The target is Ala-tRNA(Pro) deacylase.

Target sequence: MTSSLYDRLIADLDAAGAGYRLIDHAPEGRTELVSEMRGNEVSHAAKCLIVMVKIGKKEKRFVLAVVPGDAKLDLQAVKALYGGTYVAFADKERAEELAGSVSGTVLPFSYRPDLELVVDPALLAVPEIYFNAARLDRSMALCTKDYVLVAAPRTERIT

Starting binder sequence: ELEWIEIEFTEKIFELLKEYLDDLFEDDEEEYGPFEDVIYIRIAKNEDGSLTIKFEKEDGEGFYIDFPADEADEVLEEILEIAQ

This is the structural model for those sequences.
Amino acid sequence: MTSSLYDRLIADLDAAGAGYRLIDHAPEGRTELVSEMRGNEVSHAAKCLIVMVKIGKKEKRFVLAVVPGDAKLDLQAVKALYGGTYVAFADKERAEELAGSVSGTVLPFSYRPDLELVVDPALLAVPEIYFNAARLDRSMALCTKDYVLVAAPRTERIT
Amino acid sequence: ELEWIEIEFTEKIFELLKEYLDDLFEDDEEEYGPFEDVIYIRIAKNEDGSLTIKFEKEDGEGFYIDFPADEADEVLEEILEIAQ
């Protein structure tokens, strides 16, 4: 285990005095299944998806889109935010590189200037959000107000 | 609000679109592998006259490509001719 992404998450949250709980479970990264294991409503899960938008032929932008676990990401809405002409989910290898973790463990935080964090306001209406904490076997319940303060996301309707 | 027309994605439609897609992708993106699993396209004309095509795969995922207003009518007409 590298002491990189998970340790950074914990350190940032602790430094901010954020309210969170850690939840250990069997390895699982699929949002609906892991929500059953954690005992949370799927709508309270932070589903984290990495999207690529092309703006013309040569310019690419990568977006960490965070939506409620039971919502479908609106790729056209993401494309429109950037005035793009092409939008798709990033391929698996690129997404894992940008996230710093494997599929199913992508955090609702960006630690890179080339990955913009965009969060759907429906997720921010719940009191706690749930997500895999950069591990398949450990999740976090994080106070939503504290999440917003620490992550400072761009808030846009993307569902 | 967009109004979508759904059309089965065929080899003829792909060959038609390749001419317009060359201007969208660089050489390092010349692999059109994402199109291999596409089974339907959905087409909508935007208020600004441009055309949006959603390329829908078997699993329900897909991608969107916009065609500028000065190409939109031609692209749409050619697709509809093939589909008829």

All structures and outcomes described here are computed predictions, and binding has not been measured.

The first trial takes the starting design as the template and puts tryptophan in place of Phe25 and histidine in place of Tyr64. Phe25, in the binder's first helix, packs against target Tyr86. Tyr64, in its fourth strand, lies against target Leu75, Gln76 and Val87 and shares a backbone hydrogen bond with Val87. Under these replacements, predicted affinity goes down. The variant has no reliable placement on the target, so its contacts are unknown. Tryptophan may be too bulky, or histidine too small and polar.

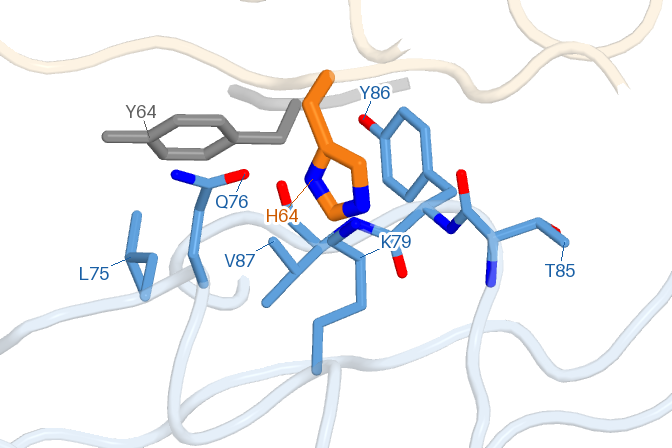
Histidine (orange) in place of binder Tyr64 (gray), overlaid on the template's pose, with target Leu75, Gln76, Lys79, Thr85, Tyr86 and Val87 in blue. Throughout, dashed lines are the polar contacts of just the one model drawn; only those that persist from model to model count as bonds in the text.

Trial 2 puts threonine in place of binder Glu26, a loop residue resting on target Lys57 and Lys58, and valine in place of Tyr64, which pairs with target Val87. With these replacements, predicted binding weakens, and no dependable bound arrangement emerges. Valine suits a strand but probably cannot cover the surface that the tyrosine ring does.

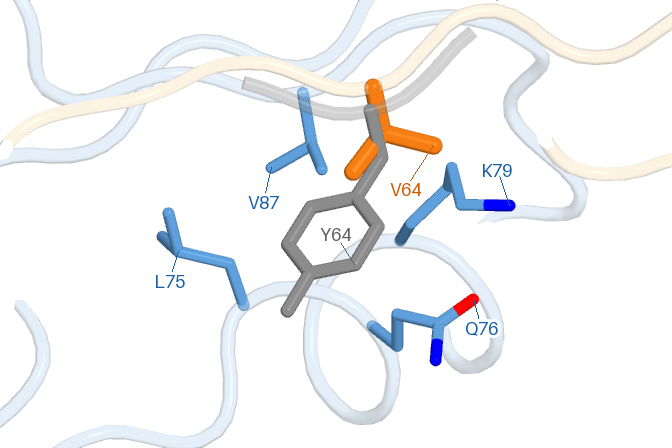
Valine in place of binder Tyr64, overlaid on the template's pose, with target Leu75, Gln76, Lys79 and Val87.

Trial 3 puts arginine in place of binder Leu24 and tyrosine in place of Phe25. Leu24 grazes target Lys54, Lys57, Thr85 and Tyr86, the residue on which Phe25 rests. The variant is predicted to perform worse than the template, and its position is uncertain. The lysines could repel arginine, and the added hydroxyl may be hard to accommodate.

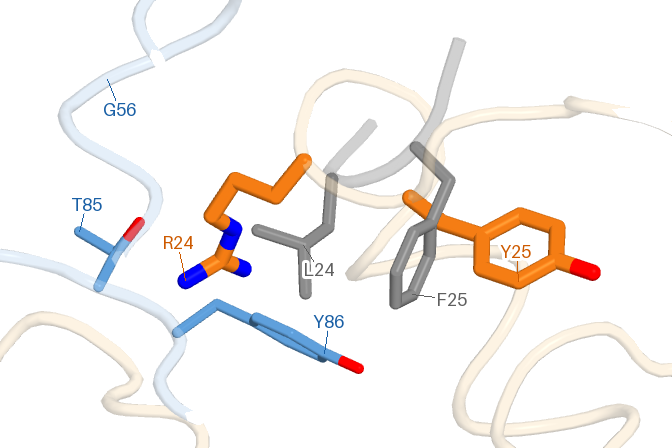
Arginine and tyrosine in place of binder Leu24 and Phe25, with target Gly56, Thr85 and Tyr86.

Trial 4 has isoleucine in place of binder Phe25 and asparagine in place of fourth-strand Glu61, which contact target Tyr86 and Phe89, respectively. Built from the template, this variant is expected to be the weaker binder. Its contacts cannot be assigned, though either smaller side chain might reach its aromatic partner less well.

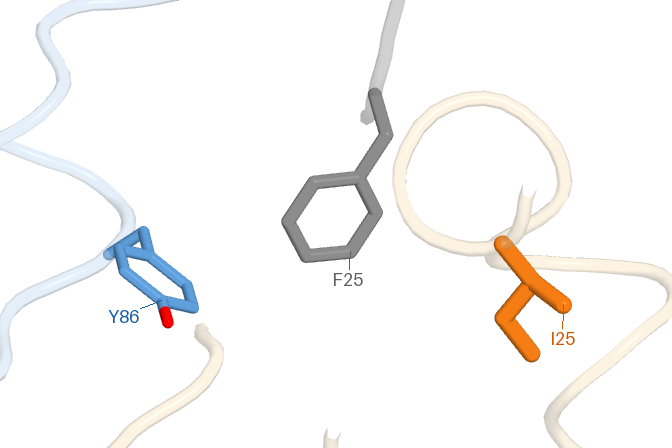
Isoleucine in place of binder Phe25, overlaid on the template's pose, with target Tyr86.

Trial 5 introduces glutamine in place of binder Trp4, a loop residue lying against target Gln76, and tyrosine in place of Asp23, a first-helix residue that brushes target Lys57. Relative to the template, computed affinity decreases. The complex is poorly defined, leaving no contacts to explain the result.

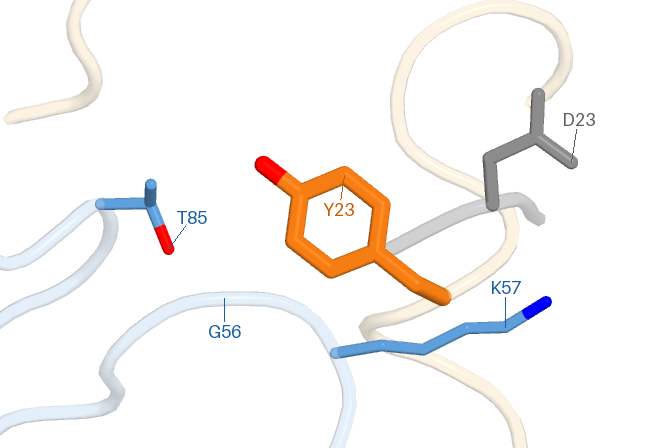
Tyrosine in place of binder Asp23, with target Gly56, Lys57 and Thr85.

Trial 6 puts asparagine in place of binder Asp23 and arginine in place of Glu26. Both acids lie by target Lys57, and Glu26 also meets target Lys58. Under this pair, predicted affinity goes down, with no clear binding mode. Removing negative charges and adding a positive one plausibly suits this lysine-rich loop poorly.

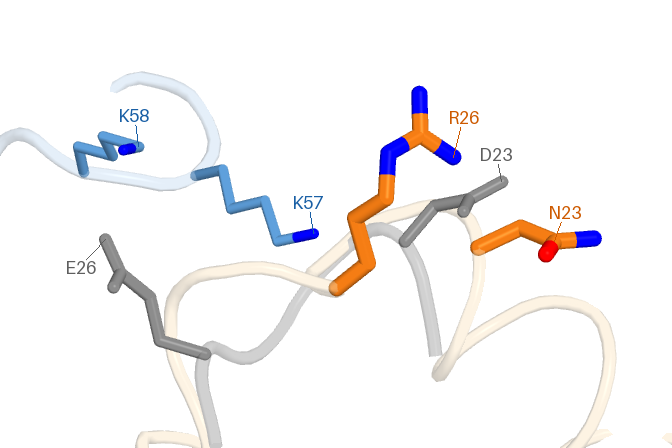
Asparagine and arginine in place of binder Asp23 and Glu26, overlaid on the template's pose, with target Lys57 and Lys58.

Trial 7 combines phenylalanine in place of binder Leu24, which skims target Thr85, Tyr86 and nearby lysines, with threonine in place of Glu61, which leans on target Phe89. With these replacements, modelled binding weakens. The binder cannot be placed reliably, so crowding by the new ring and the short reach of threonine both remain possible causes.

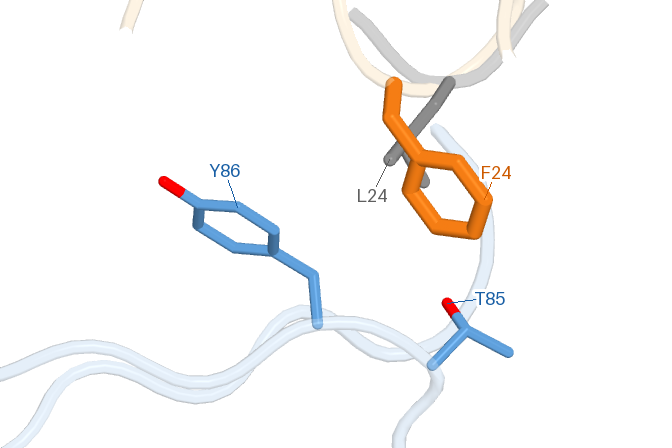
Phenylalanine in place of binder Leu24, with target Thr85 and Tyr86.

Trial 8 puts proline in place of binder Asp23, beside target Lys57, and leucine in place of Tyr64, which covers target Leu75, Gln76 and Val87. In the prediction, the variant performs worse than the template and lacks a settled orientation. Proline may disturb the first helix, and leucine may be a poor substitute for a flat ring.

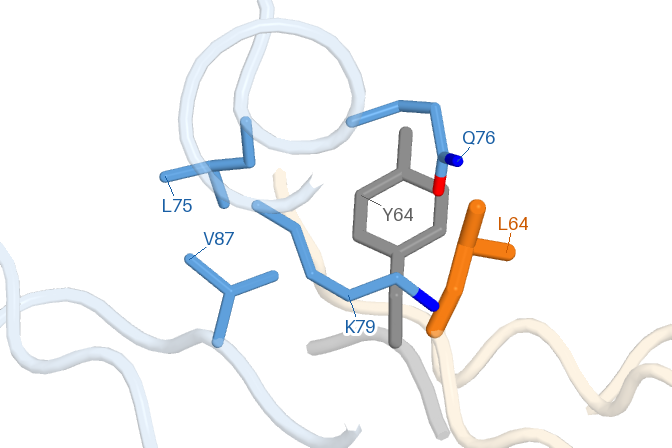
Leucine in place of binder Tyr64, with target Leu75, Gln76, Lys79 and Val87.

Trial 9 has histidine in place of binder Leu24, which touches the target only lightly, and glycine in place of Glu26, which rests on target Lys57 and Lys58. This variant is predicted to be a weaker binder than the template. No trustworthy interface is available to show which replacement is responsible.

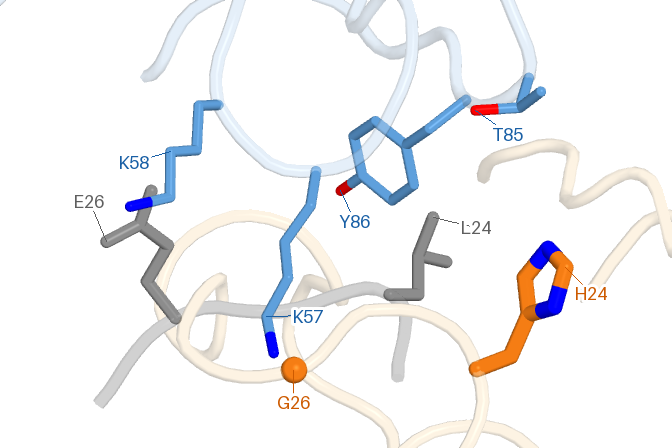
Histidine and glycine in place of binder Leu24 and Glu26, overlaid on the template's pose, with target Lys57, Lys58, Thr85 and Tyr86.

Trial 10 puts glutamine in place of the binder's peripheral Leu24 and threonine in place of Asp66. From the fourth strand, Asp66 forms a salt bridge with target Lys79 and a backbone hydrogen bond with target Thr85. Following these replacements, predicted affinity decreases from that of the template. The bound geometry is uncertain, but neutral threonine cannot form the salt bridge, which may contribute.

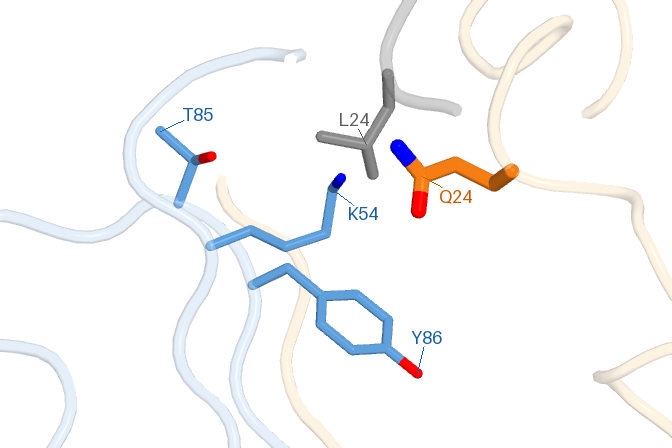
Glutamine in place of binder Leu24, overlaid on the template's pose, with target Lys54, Thr85 and Tyr86.

Trial 11 pairs histidine in place of binder Leu24 with lysine in place of Phe25. Leu24 grazes target Tyr86, while Phe25 packs against it. Under these replacements, computed affinity goes down, and the binder finds no convincing position. A likely cost is the exchange of an aromatic ring for a positive charge near the target's lysines.

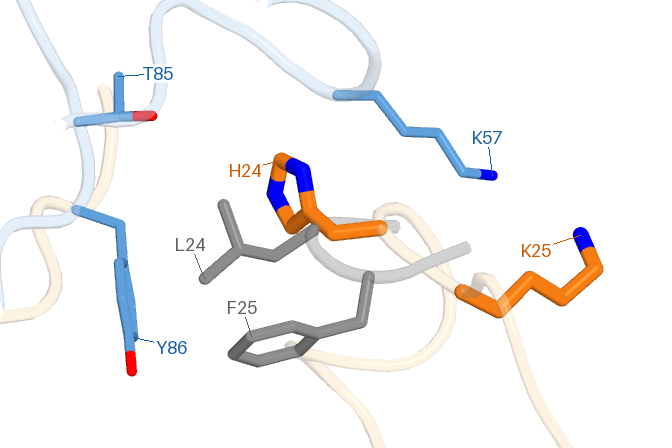
Histidine and lysine in place of binder Leu24 and Phe25, overlaid on the template's pose, with target Lys57, Thr85 and Tyr86.

Trial 12 puts glycine in place of binder Asp23, near target Lys57, and asparagine in place of Phe63, a fourth-strand residue seated on target Tyr86 and Ala88. With this pair, predicted binding weakens, and the new contacts are unresolved. Asparagine probably gives up hydrophobic packing, while glycine may loosen the helix.

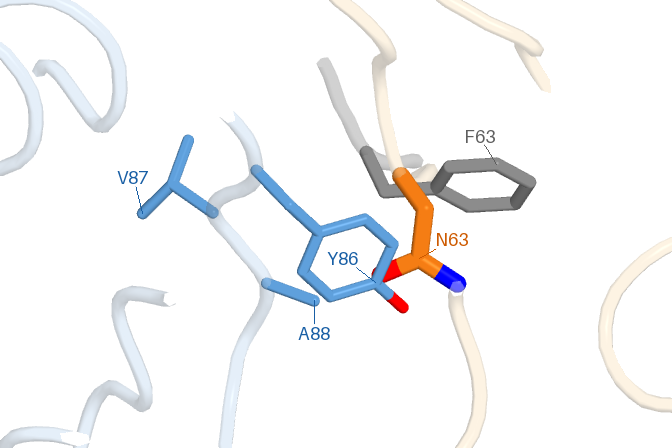
Asparagine in place of binder Phe63, overlaid on the template's pose, with target Tyr86, Val87 and Ala88.

Trial 13 puts glycine in place of binder Glu26, which lies against target Lys57 and Lys58, and valine in place of Glu31, a second-helix residue with no consistent target contact. The variant is predicted to perform far better than the template and becomes the new template, carrying both replacements forward.

Binder Val31 packs against target Lys54 and Tyr86 and makes a backbone hydrogen bond to Tyr86, while Gly26 only brushes target Lys57. Binder Phe25 gains packing with target Lys54, Gly56 and Thr85. In exchange, binder Trp4 leaves target Gln76, Phe63 leaves target Tyr86, and Glu29 loses its salt bridge to target Lys60. A compact nonpolar side chain plausibly suits the tyrosine ring and the hydrocarbon stem of lysine, and glycine may let the loop adjust around them. Glycine at position 26 did not bring a gain alongside histidine in trial 9, which hints at a role for valine, but neither replacement is tested alone.

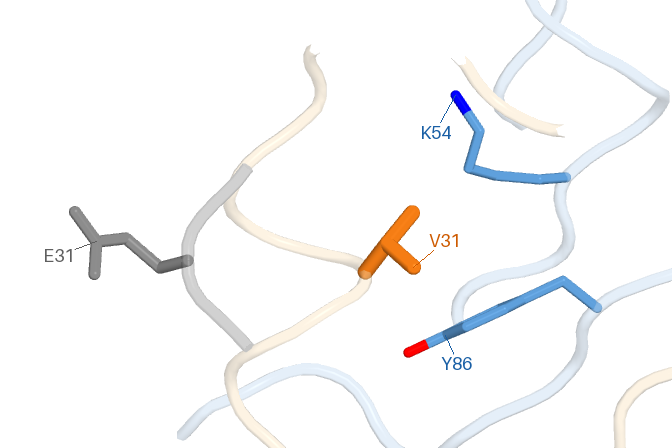
Valine in place of binder Glu31, with the earlier binder overlaid on the new pose beside target Lys54 and Tyr86.

Trial 14 puts glutamine in place of Glu61 and valine in place of Gly62, both in the binder's fourth strand. In the current template, they make only glancing contact with target Phe89 and Leu75, respectively. The variant is predicted to be the stronger binder and becomes the template in turn.

Binder Gln61 packs against target Phe89, Val62 lightly touches target Leu75 and Phe89, and binder Asp28 loses its packing with target Lys54. Unlike the asparagine and threonine tried earlier, glutamine drops the charge while keeping the length of glutamate, which may help it lie along the ring. Valine may also steady the strand. The two contributions cannot be separated.

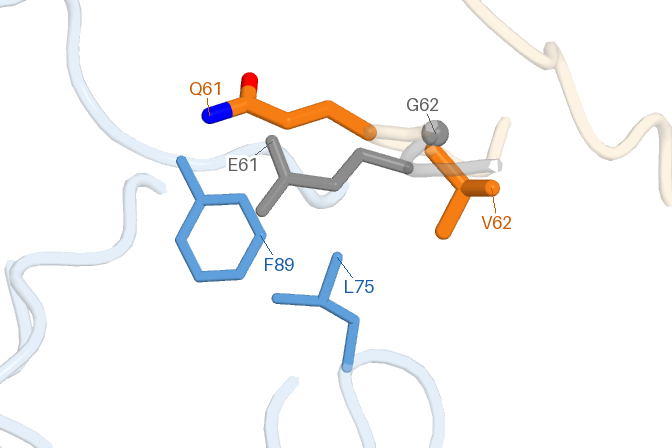
Glutamine and valine in place of binder Glu61 and Gly62, with target Leu75 and Phe89.

Trial 15 has leucine in place of binder Phe25, now nestled among target Lys54, Gly56, Thr85 and Tyr86, and methionine in place of Tyr32, a second-helix residue without lasting target contact. With the template as reference, predicted affinity decreases sharply. Leu25 still meets target Lys54 and Tyr86 and adds a backbone hydrogen bond to Lys54, but loses Gly56 and Thr85. Binder Met32 just reaches target Tyr86, and binder Asp66 no longer packs against target Thr85. Leucine appears to fill the site less completely than the ring, although removing Tyr32 could also affect the binder's fold.

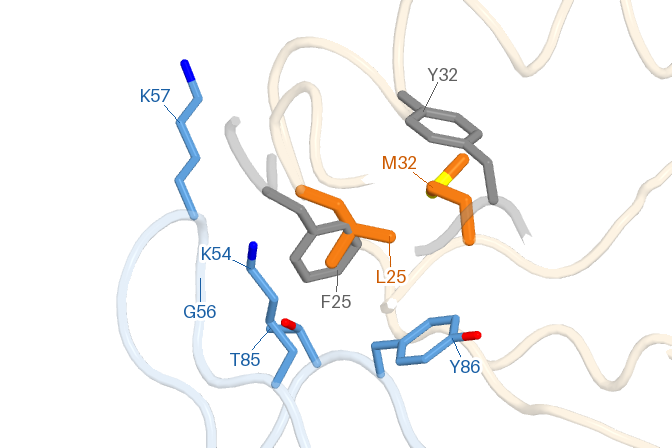
Leucine and methionine in place of binder Phe25 and Tyr32, with target Lys54, Gly56, Lys57, Thr85 and Tyr86.

Trial 16 puts lysine in place of binder Leu24, which now shares a backbone hydrogen bond with target Lys57, and leucine in place of Phe35, a second-helix residue with no regular target contact. Under these replacements, predicted affinity goes down steeply, and no reliable complex is obtained. The new lysine may be repelled by the target's lysines, or Phe35 may support the binder from within.

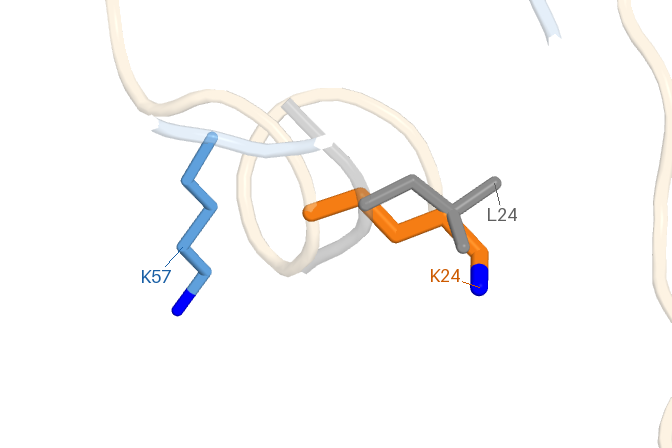
Lysine in place of binder Leu24, overlaid on the template's pose, with target Lys57.

The best design overall comes from trial 14, with glycine in place of Glu26, valine in place of Glu31, glutamine in place of Glu61 and valine in place of Gly62. It is predicted to bind far better than the starting design, through a confidently modelled interface.

Final binder sequence: ELEWIEIEFTEKIFELLKEYLDDLFGDDEEVYGPFEDVIYIRIAKNEDGSLTIKFEKEDGQVFYIDFPADEADEVLEEILEIAQ

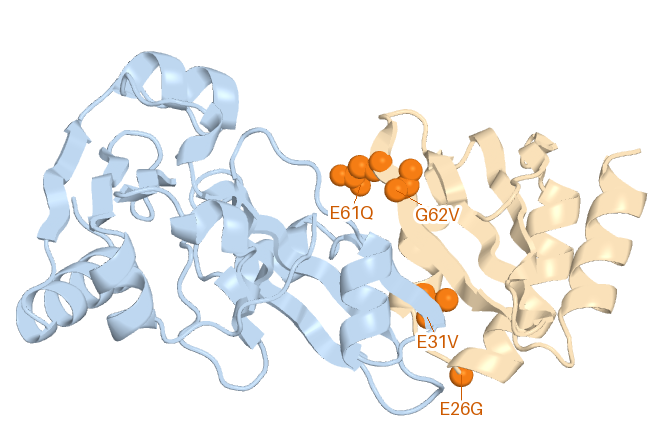
The final complex, with the target in pale blue, the binder in pale orange and side chains that differ from the start as orange spheres.

The predictions favor a binder whose fourth strand pairs with the target's strand, through backbone hydrogen bonds from Tyr64 to target Val87 and from Asp66 to target Thr85. Along it, the favored design has tyrosine at 64 over target Leu75 and Gln76, hydrophobic Phe63 and Ile65 against target Ala88 and Tyr86, and an acid at 66 for target Lys79. A long neutral side chain at 61 meets target Phe89, with valine next to it at 62.

From the helices, the predictions favor phenylalanine at 25 and a compact nonpolar residue at 31 around target Tyr86, with glycine at 26 in the loop between them. Acids complement the surrounding positive charge, with binder Asp28 bridging to target Lys54 and Lys60, and binder Glu30 to target Lys60 and Arg94. Because every trial pairs replacements, the cautions are inferences: avoid positive charge at binder positions 24 to 26, substitutes for the rings of Phe25, Phe63 and Tyr64, and loss of the acid at 66.